Researcher: The target is an NAD(P)H-dependent oxidoreductase from Anaerococcus: MASPEDLVWADAIIISSPTRFGNISSQMKDFIDSLGGVWAEGKLVNKFVTAFSSSKNLNGGQEQTIRSIYTSAMHWGSIIVPTGYTDQSIYAQGGNPYGVSATQADEDDEIKNDVKEAIEHQTQRLLEIAGKYINN

The starting nanobody is: QVQLVESGGGLVQPGGSLRLSCVDSRSIVNILIMNWYRQAPGKERELVAALIILGLKQYADSVKGRFTISRDNAKNTVYLQMRDLKPEDTAVYYCNLEIVSRREPDPWGQGTQVTVSS

Folding the sequences together gives this model.
């Protein structure tokens, strides 16, 4: 499990949560609430953050869940790196420009939309941007 | 250096089952995607299954319903459970991990041979 100290170490952070009634999971909320100390010490400033989510339905609230993660990161003074429409894989997986949004089958966690290439793009974009910032 | 060791292959009759294992000697915690690929003689390497962060699973159409990818975190092992095997599943099977902090992918290992024949 990730800890607040893991976020302090990283320059680039992926935050992922399943969608629960249009919100992050209770487990993810508990983790975010635990960050108060490291936030107060300014240790999350200028971290690079991207997010993705999943839901049982195509229009199951993944977009809103991702945006709520970004709102928390904005309060930390982190830098948000969304996908945008920066690669064909974003269109192929369903066109969510905030972050990759998976739709999963009920019983086996198999996804209904292929998201592998889009997640790879989102991650690559995050690492490239963070790397340019750190190296300059 | 990353070392991934595939095992569990063998000769099996059509309709049989095998479970492939992929062991990572490092306890990597920031794994984005755990993949199984296969390569049949004279063909391109193709993705068979992926276990993606959040526990999401993606399969090639040719194996849906027959193959299951899973992970045992305590053993740092990724499995590919293959059921109802067919001759067209004959290939060398490879695992590959994608991690968030790594700039370059791991080199391909030796893989494990799966042969489905009478």
């Amino acid at each position: 499990m990730a800890s607040p100290e893991d976020l302090v170490w990283a320059d680039a952070i992926i935050i992922s949560s399943p969608t629960r009634f249009g919100n992050i999971s209770s487990q993810m909320k508990d983790f975010i609430d635990s960050l108060g100390g490291v936030w107060a010490e300014g240790k999350l400033v200028n971290k690079f953050v991207t997010a993705f989510s999943s839901s049982k339905n195509l229009n199951g609230g993944q977009e809103q869940t991702i945006r709520s993660i970004y709102t928390s990161a904005m309060h930390w003074g982190s830098i948000i790196v969304p996908t945008g429409y920066t690669d064909q894989s974003i269109y192929a997986q369903g066109g969510n420009p905030y972050g990759v949004s998976a739709t999963q089958a009920d019983e086996d966690d198999e996804i209904k939309n292929d998201v592998k290439e889009a997640i790879e793009h989102q991650t690559q974009r995050l690492l490239e941007i963070a790397g340019k910032y750190i190296n300059n | 250096q990353v070392q991934l060791v595939e095992s569990g292959g063998g000769l099996v009759q059509p309709g049989g089952s095998l479970r492939l294992s992929c062991v990572d000697s490092r306890s990597i915690v920031n794994i984005l995607i755990m993949n199984w690929y296969r390569q049949a003689p004279g063909k391109e390497r193709e993705l068979v299954a992926a276990l993606i962060i959040l526990g999401l699973k993606q399969y090639a159409d040719s194996v849906k319903g027959r193959f299951t990818i899973s992970r045992d975190n305590a053993k740092n092992t990724v499995y590919l459970q293959m059921r109802d095997l067919k001759p067209e599943d004959t290939a060398v099977y490879y695992c590959n991990l994608e991690i968030v902090s790594r700039r370059e992918p791991d080199p391909w290992g030796q893989g494990t041979q799966v042969t489905v024949s009478s």

Modeller: All structures and outcomes here are computed predictions, untested by experiment.

Researcher: Numbering each chain sequentially, what does Leu32→Met do in the binder's CDR1?

Modeller: The modelled interface deteriorates sharply. Leucine rests against the target's helix at Ile119 and Thr123, whereas the methionine design has no reliable placement. This spot may prefer a branched side chain to a longer, flexible one.

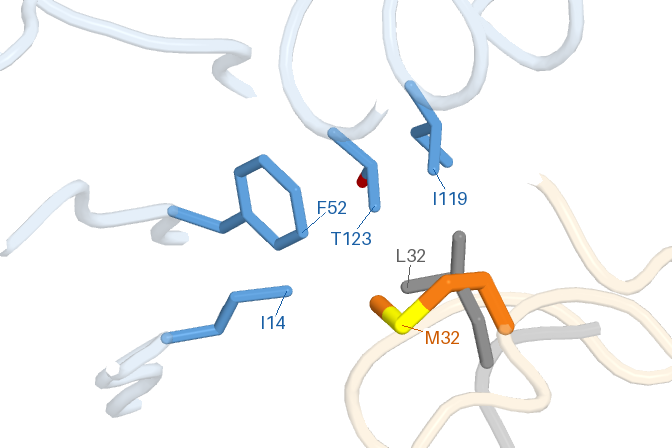
Leu32→Met, with the old side chain gray, the new one orange, and target Ile14, Phe52, Ile119 and Thr123 blue. In every panel, a dashed line is a polar contact in that particular model; the text counts only contacts that most of the models share.

Researcher: And Ile31→Pro, next door?

Modeller: It comes out ahead in the prediction and becomes the template for further edits. Neither residue touches the target steadily, but binder Gly55 and Lys57 gain backbone hydrogen bonds to target Gln104, and binder Lys64 meets target Glu110. Proline may help indirectly by stiffening CDR1.

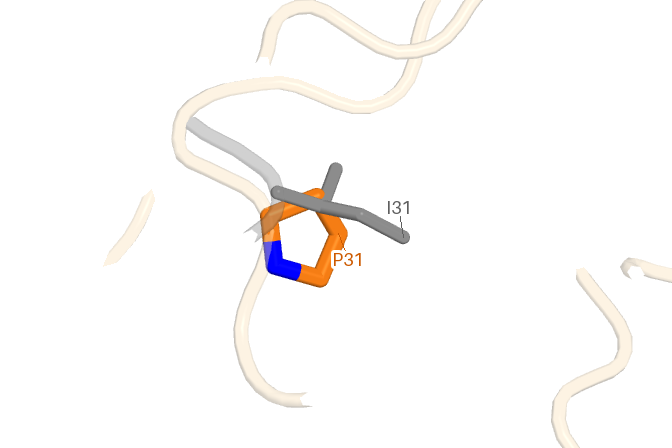
Ile31→Pro, with no target residue near enough to draw.

Researcher: What about Tyr59→Arg in CDR2?

Modeller: It is predicted to be very damaging. Tyrosine lies against target Glu110, and arginine forms salt bridges with both Glu110 and Asp108. However, binder Leu32, Gly55 and Leu56 lose contacts with target Phe52, Gln104 and Ala102, respectively. Pairing the charges apparently fails to make up for a disturbed fit.

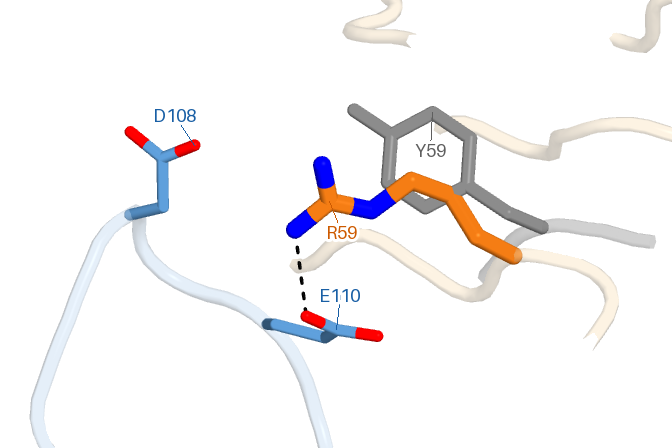
Tyr59→Arg beside target Asp108 and Glu110.

Researcher: How does Glu98→Pro fare in CDR3?

Modeller: It falls far behind in the prediction. Glutamate forms a salt bridge with target Lys116, despite lying against the like-charged Glu120. With proline, no dependable binding arrangement emerges, perhaps because the charge is gone and the backbone constrained.

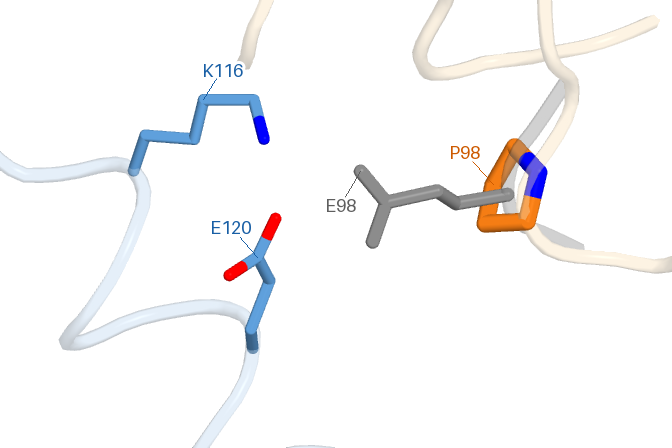
Glu98→Pro, overlaid on the template's pose, with target Lys116 and Glu120.

Researcher: What happens with Leu56→Asp in CDR2?

Modeller: The modelled interface deteriorates severely. Leucine nestles against target Ala102, Gln104 and Ile111, while the aspartate design cannot be placed with confidence. Burying a charge in this partly nonpolar patch is probably costly.

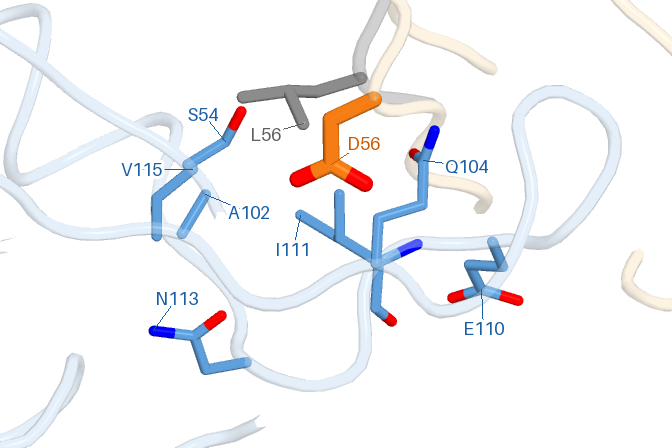
Leu56→Asp, overlaid on the template's pose, with target residues including Ala102, Gln104 and Ile111.

Researcher: And its neighbour, Gly55→Leu?

Modeller: That design comes out far behind in the prediction. Glycine's backbone hydrogen-bonds to target Gln104. Leucine instead reaches target Ser16, Ser17, Pro18 and Ser53, while binder Leu54 loses Ser16 and Ser17. The adjacent leucines seem to compete for one surface.

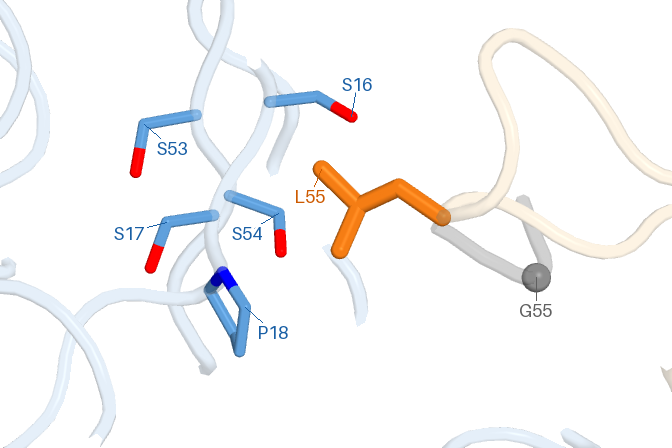
Gly55→Leu with target Ser16, Ser17, Pro18, Ser53 and Ser54.

Researcher: What does Leu54→Val do in that loop?

Modeller: It is predicted to be damaging. Leucine spans target Ser16, Ser17 and Ser53, but the shorter valine keeps only Ser16. Binder Lys57 also loses its hydrogen bond to target Gln104, although binder Ile52 picks up target Ile119.

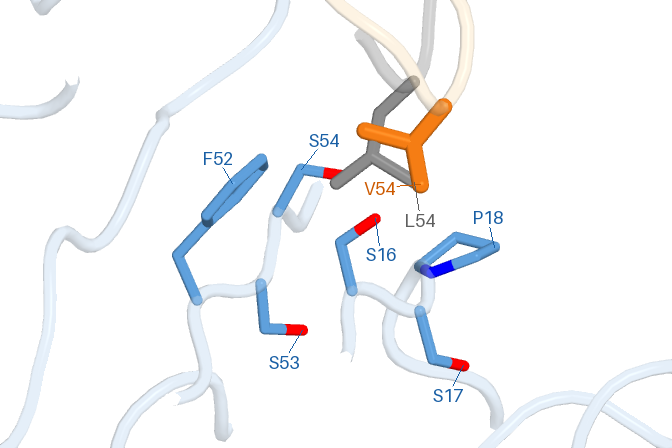
Leu54→Val with target residues including Ser16, Ser17 and Ser53.

Researcher: How about Arg102→Ile in CDR3?

Modeller: The modelled interface improves, and this design becomes the template, retaining Pro31. Arginine leans on target Leu127, whereas isoleucine settles further along the helix on Ala130 and Gly131. Those small residues plausibly leave room for a compact hydrophobic group. Binder Leu54 also gains target Pro18, and binder Leu56 gains target Phe52 and Ser54, though the backbone hydrogen bonds to target Gln104 disappear.

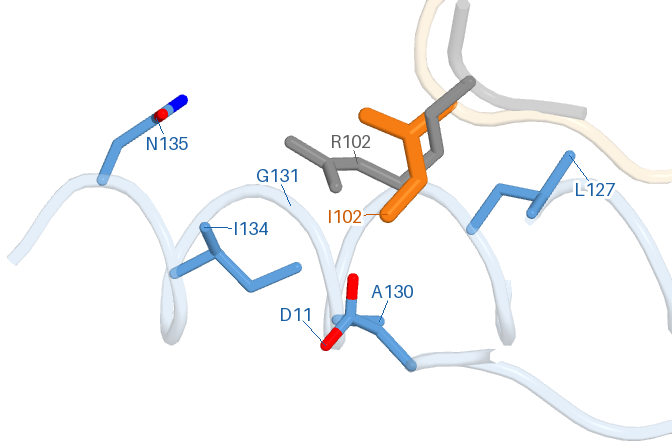
Arg102→Ile with target residues including Leu127, Ala130 and Gly131.

Researcher: What does Leu54→Thr do to this template?

Modeller: It comes out behind in the prediction. Leucine now covers target Ser16, Ser17, Pro18, Phe52 and Ser53, of which the small, polar threonine retains only Phe52. Nearby packing shifts too, with binder Leu32 and Ile52 replacing Ile53 and Leu56 against that ring.

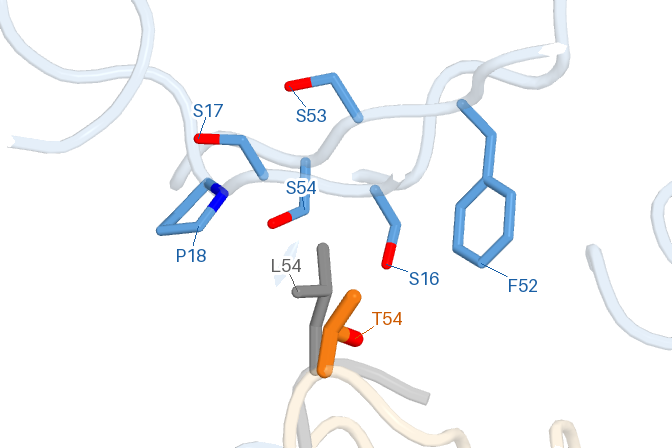
Leu54→Thr with target residues including Ser16, Pro18 and Phe52.

Researcher: And a larger side chain, Leu54→Phe?

Modeller: The modelled interface deteriorates. Phenylalanine keeps most of leucine's partners, trading target Phe52 for Ser54. But binder Leu56 loses both of those residues, and framework Lys64 loses a salt bridge to target Glu110. The ring may fit at its neighbours' expense.

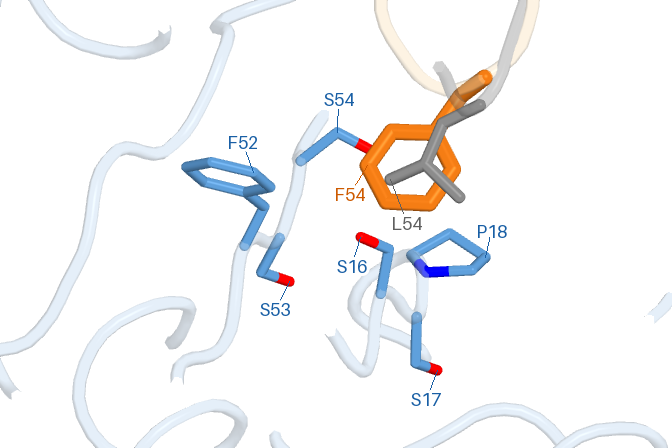
Leu54→Phe with target residues including Pro18, Phe52 and Ser54.

Researcher: What comes of Leu56→Asn?

Modeller: It is predicted to be strongly damaging. Asparagine hydrogen-bonds to target Gln104 and still touches Ile111, but gives up Phe52 and Ser54. Binder Tyr59 also loses target Glu110. Since neutral asparagine and charged aspartate both fare badly, this position probably needs hydrophobic packing.

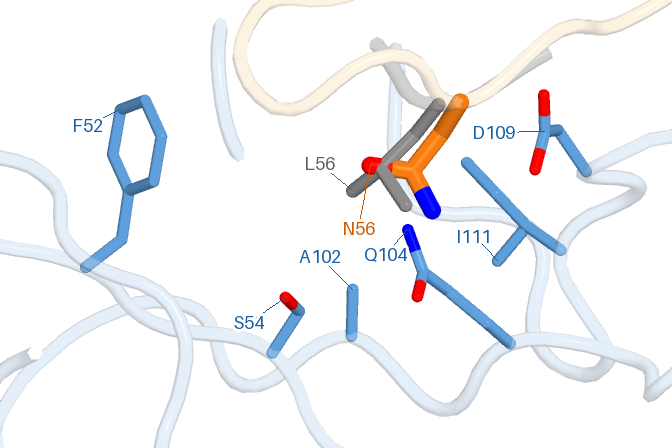
Leu56→Asn with target residues including Phe52, Ser54, Gln104 and Ile111.

Researcher: And Ile52→Thr, also in CDR2?

Modeller: The prediction puts it far behind the template. Isoleucine lies against target Lys116, whereas threonine contacts Ile119, and binder Leu54 loses target Ser16, Ser17 and Pro18. Isoleucine may position the loop by resting on the lysine's hydrocarbon stem.

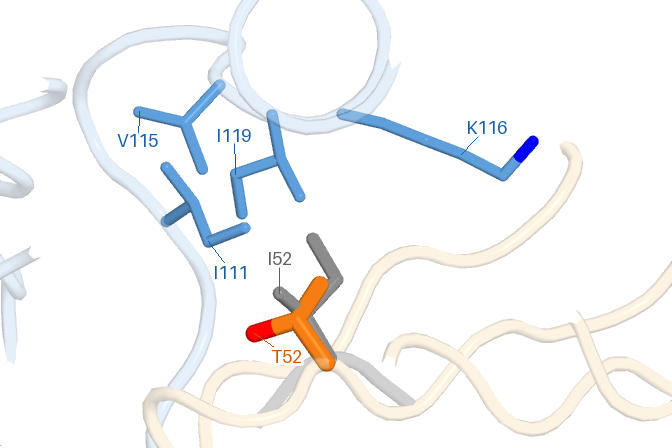
Ile52→Thr with target Ile111, Val115, Lys116 and Ile119.

Researcher: What about Gly55→Ala?

Modeller: This edit is predicted to be damaging. Either residue only grazes target Asp109, but with alanine, binder Leu54 comes away from target Ser16, Ser17 and Pro18, despite new hydrogen bonds elsewhere. Leucine at 55 also disturbs Leu54, suggesting that the loop sits best without a side chain here.

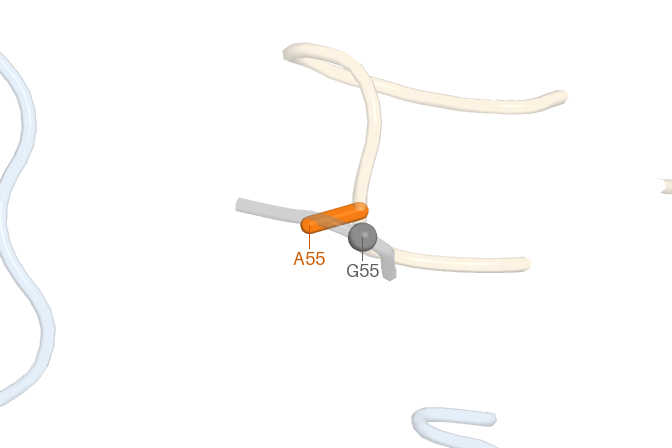
Gly55→Ala, with no target residue within drawing range.

Researcher: How does Asn35→Lys fare in CDR1?

Modeller: The modelled interface deteriorates greatly. Asparagine just brushes target Lys116, and the lysine design finds no convincing pose. Crowding is a possible cause, perhaps compounded by repulsion between positive charges.

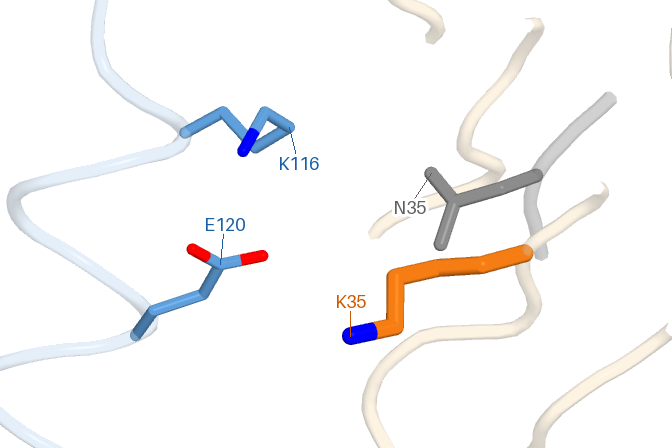
Asn35→Lys near target Lys116 and Glu120.

Researcher: What happens with Leu54→Pro?

Modeller: It is predicted to be tolerated, roughly level with the template, which keeps leucine. Proline replaces leucine's broad coverage with glancing contact at target Ser16 and Pro18. Binder Leu32 trades target Ile119 for Ile14 and Phe52, and framework Tyr37 gains a hydrogen bond to target Lys116. The contacts do not clearly explain why proline holds level when valine, threonine and phenylalanine do not.

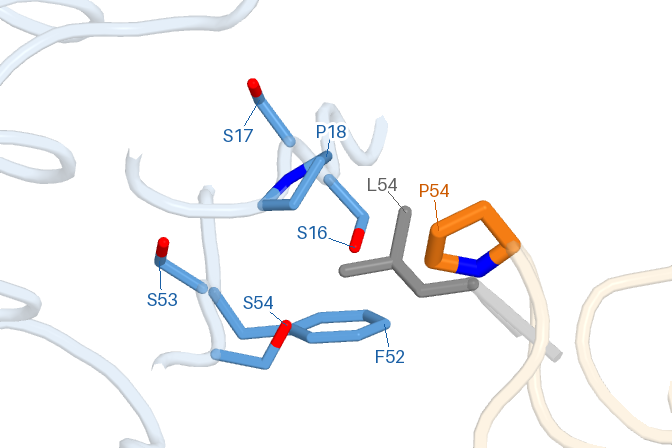
Leu54→Pro with target residues including Ser16, Pro18 and Phe52.

Researcher: And Glu98→Tyr?

Modeller: It comes out far behind in the prediction. Tyrosine lies against target Glu120 and Thr123, removing the like-charge pairing but also the salt bridge to target Lys116. Together with proline at 98, this suggests that the bridge outweighs the nearby repulsion.

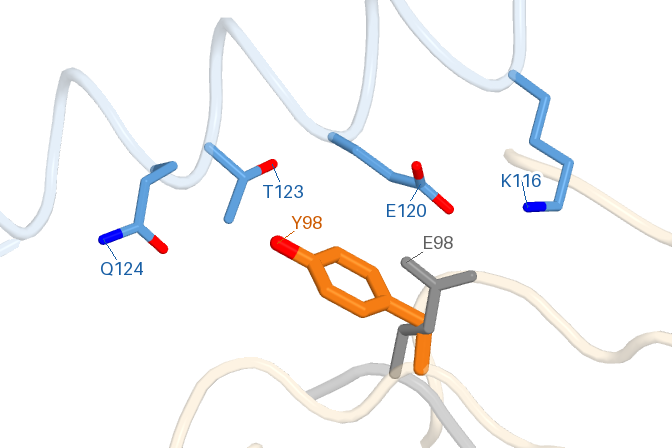
Glu98→Tyr with target Lys116, Glu120, Thr123 and Gln124.

Researcher: What does Asn35→Leu do?

Modeller: It is predicted to be severely damaging. Asparagine's light touch on target Lys116 gives way to a design with no trustworthy placement. Leucine is uncharged, so repulsion cannot explain both edits here. Asparagine's small size or polar amide may be what matters.

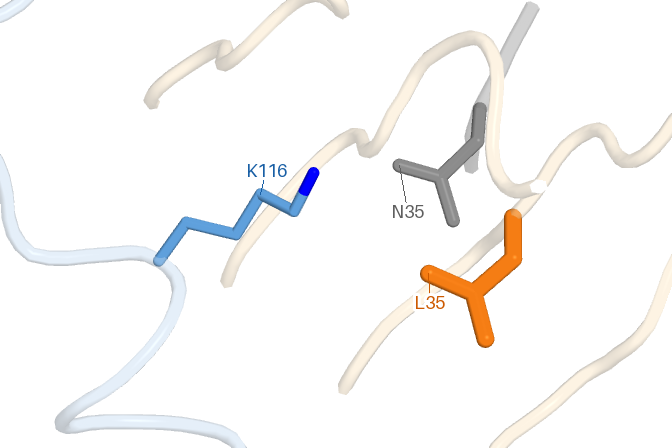
Asn35→Leu beside target Lys116.

Researcher: Which design is best overall?

Modeller: Ile31→Pro/Arg102→Ile comes out far ahead of the start in the prediction, with moderate confidence in its modelled interface. Its sequence is: QVQLVESGGGLVQPGGSLRLSCVDSRSIVNPLIMNWYRQAPGKERELVAALIILGLKQYADSVKGRFTISRDNAKNTVYLQMRDLKPEDTAVYYCNLEIVSIREPDPWGQGTQVTVSS

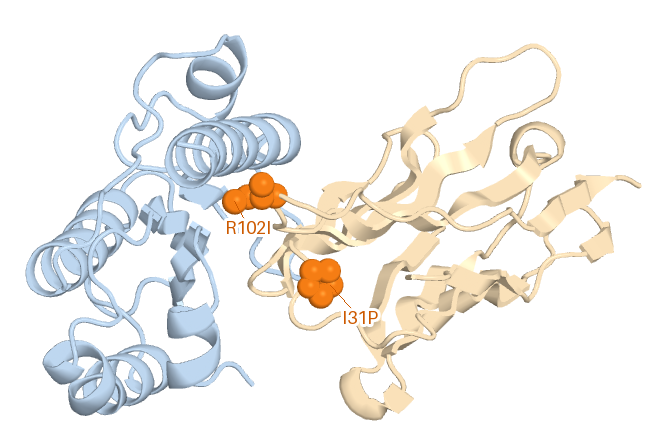
The final complex, with the target pale blue, the binder pale orange, and the Ile31→Pro/Arg102→Ile side chains as orange spheres.

Researcher: What does this target want from a binder?

Modeller: The predictions favor a hydrophobic CDR2, with Ile52 against target Lys116, Ile53 against target Phe52, and Leu56 reaching target Phe52 and Ile111. Binder Leu54 covers the target surface around Ser16 to Pro18, with proline the only tolerated replacement among those tried. Binder Lys57 adds backbone hydrogen bonds to target Asp109 and Ile111, and tyrosine is preferred to arginine at binder position 59, beside target Glu110.

Outside CDR2, they favor binder Leu32 against target Ile119 and Thr123, an acidic Glu98 paired with target Lys116, and a compact, nonpolar Ile102 over target Ala130 and Gly131. The binder's Pro31, Asn35 and Gly55 are preferred despite little direct contact, probably for the shapes they allow.

They disfavor polar replacements at binder positions 52 and 56, methionine at 32, bulkier residues at 35 and 55, and removing the charge at 98. A new salt bridge or hydrogen bond is not enough in itself, so each should be weighed against the packing lost around it.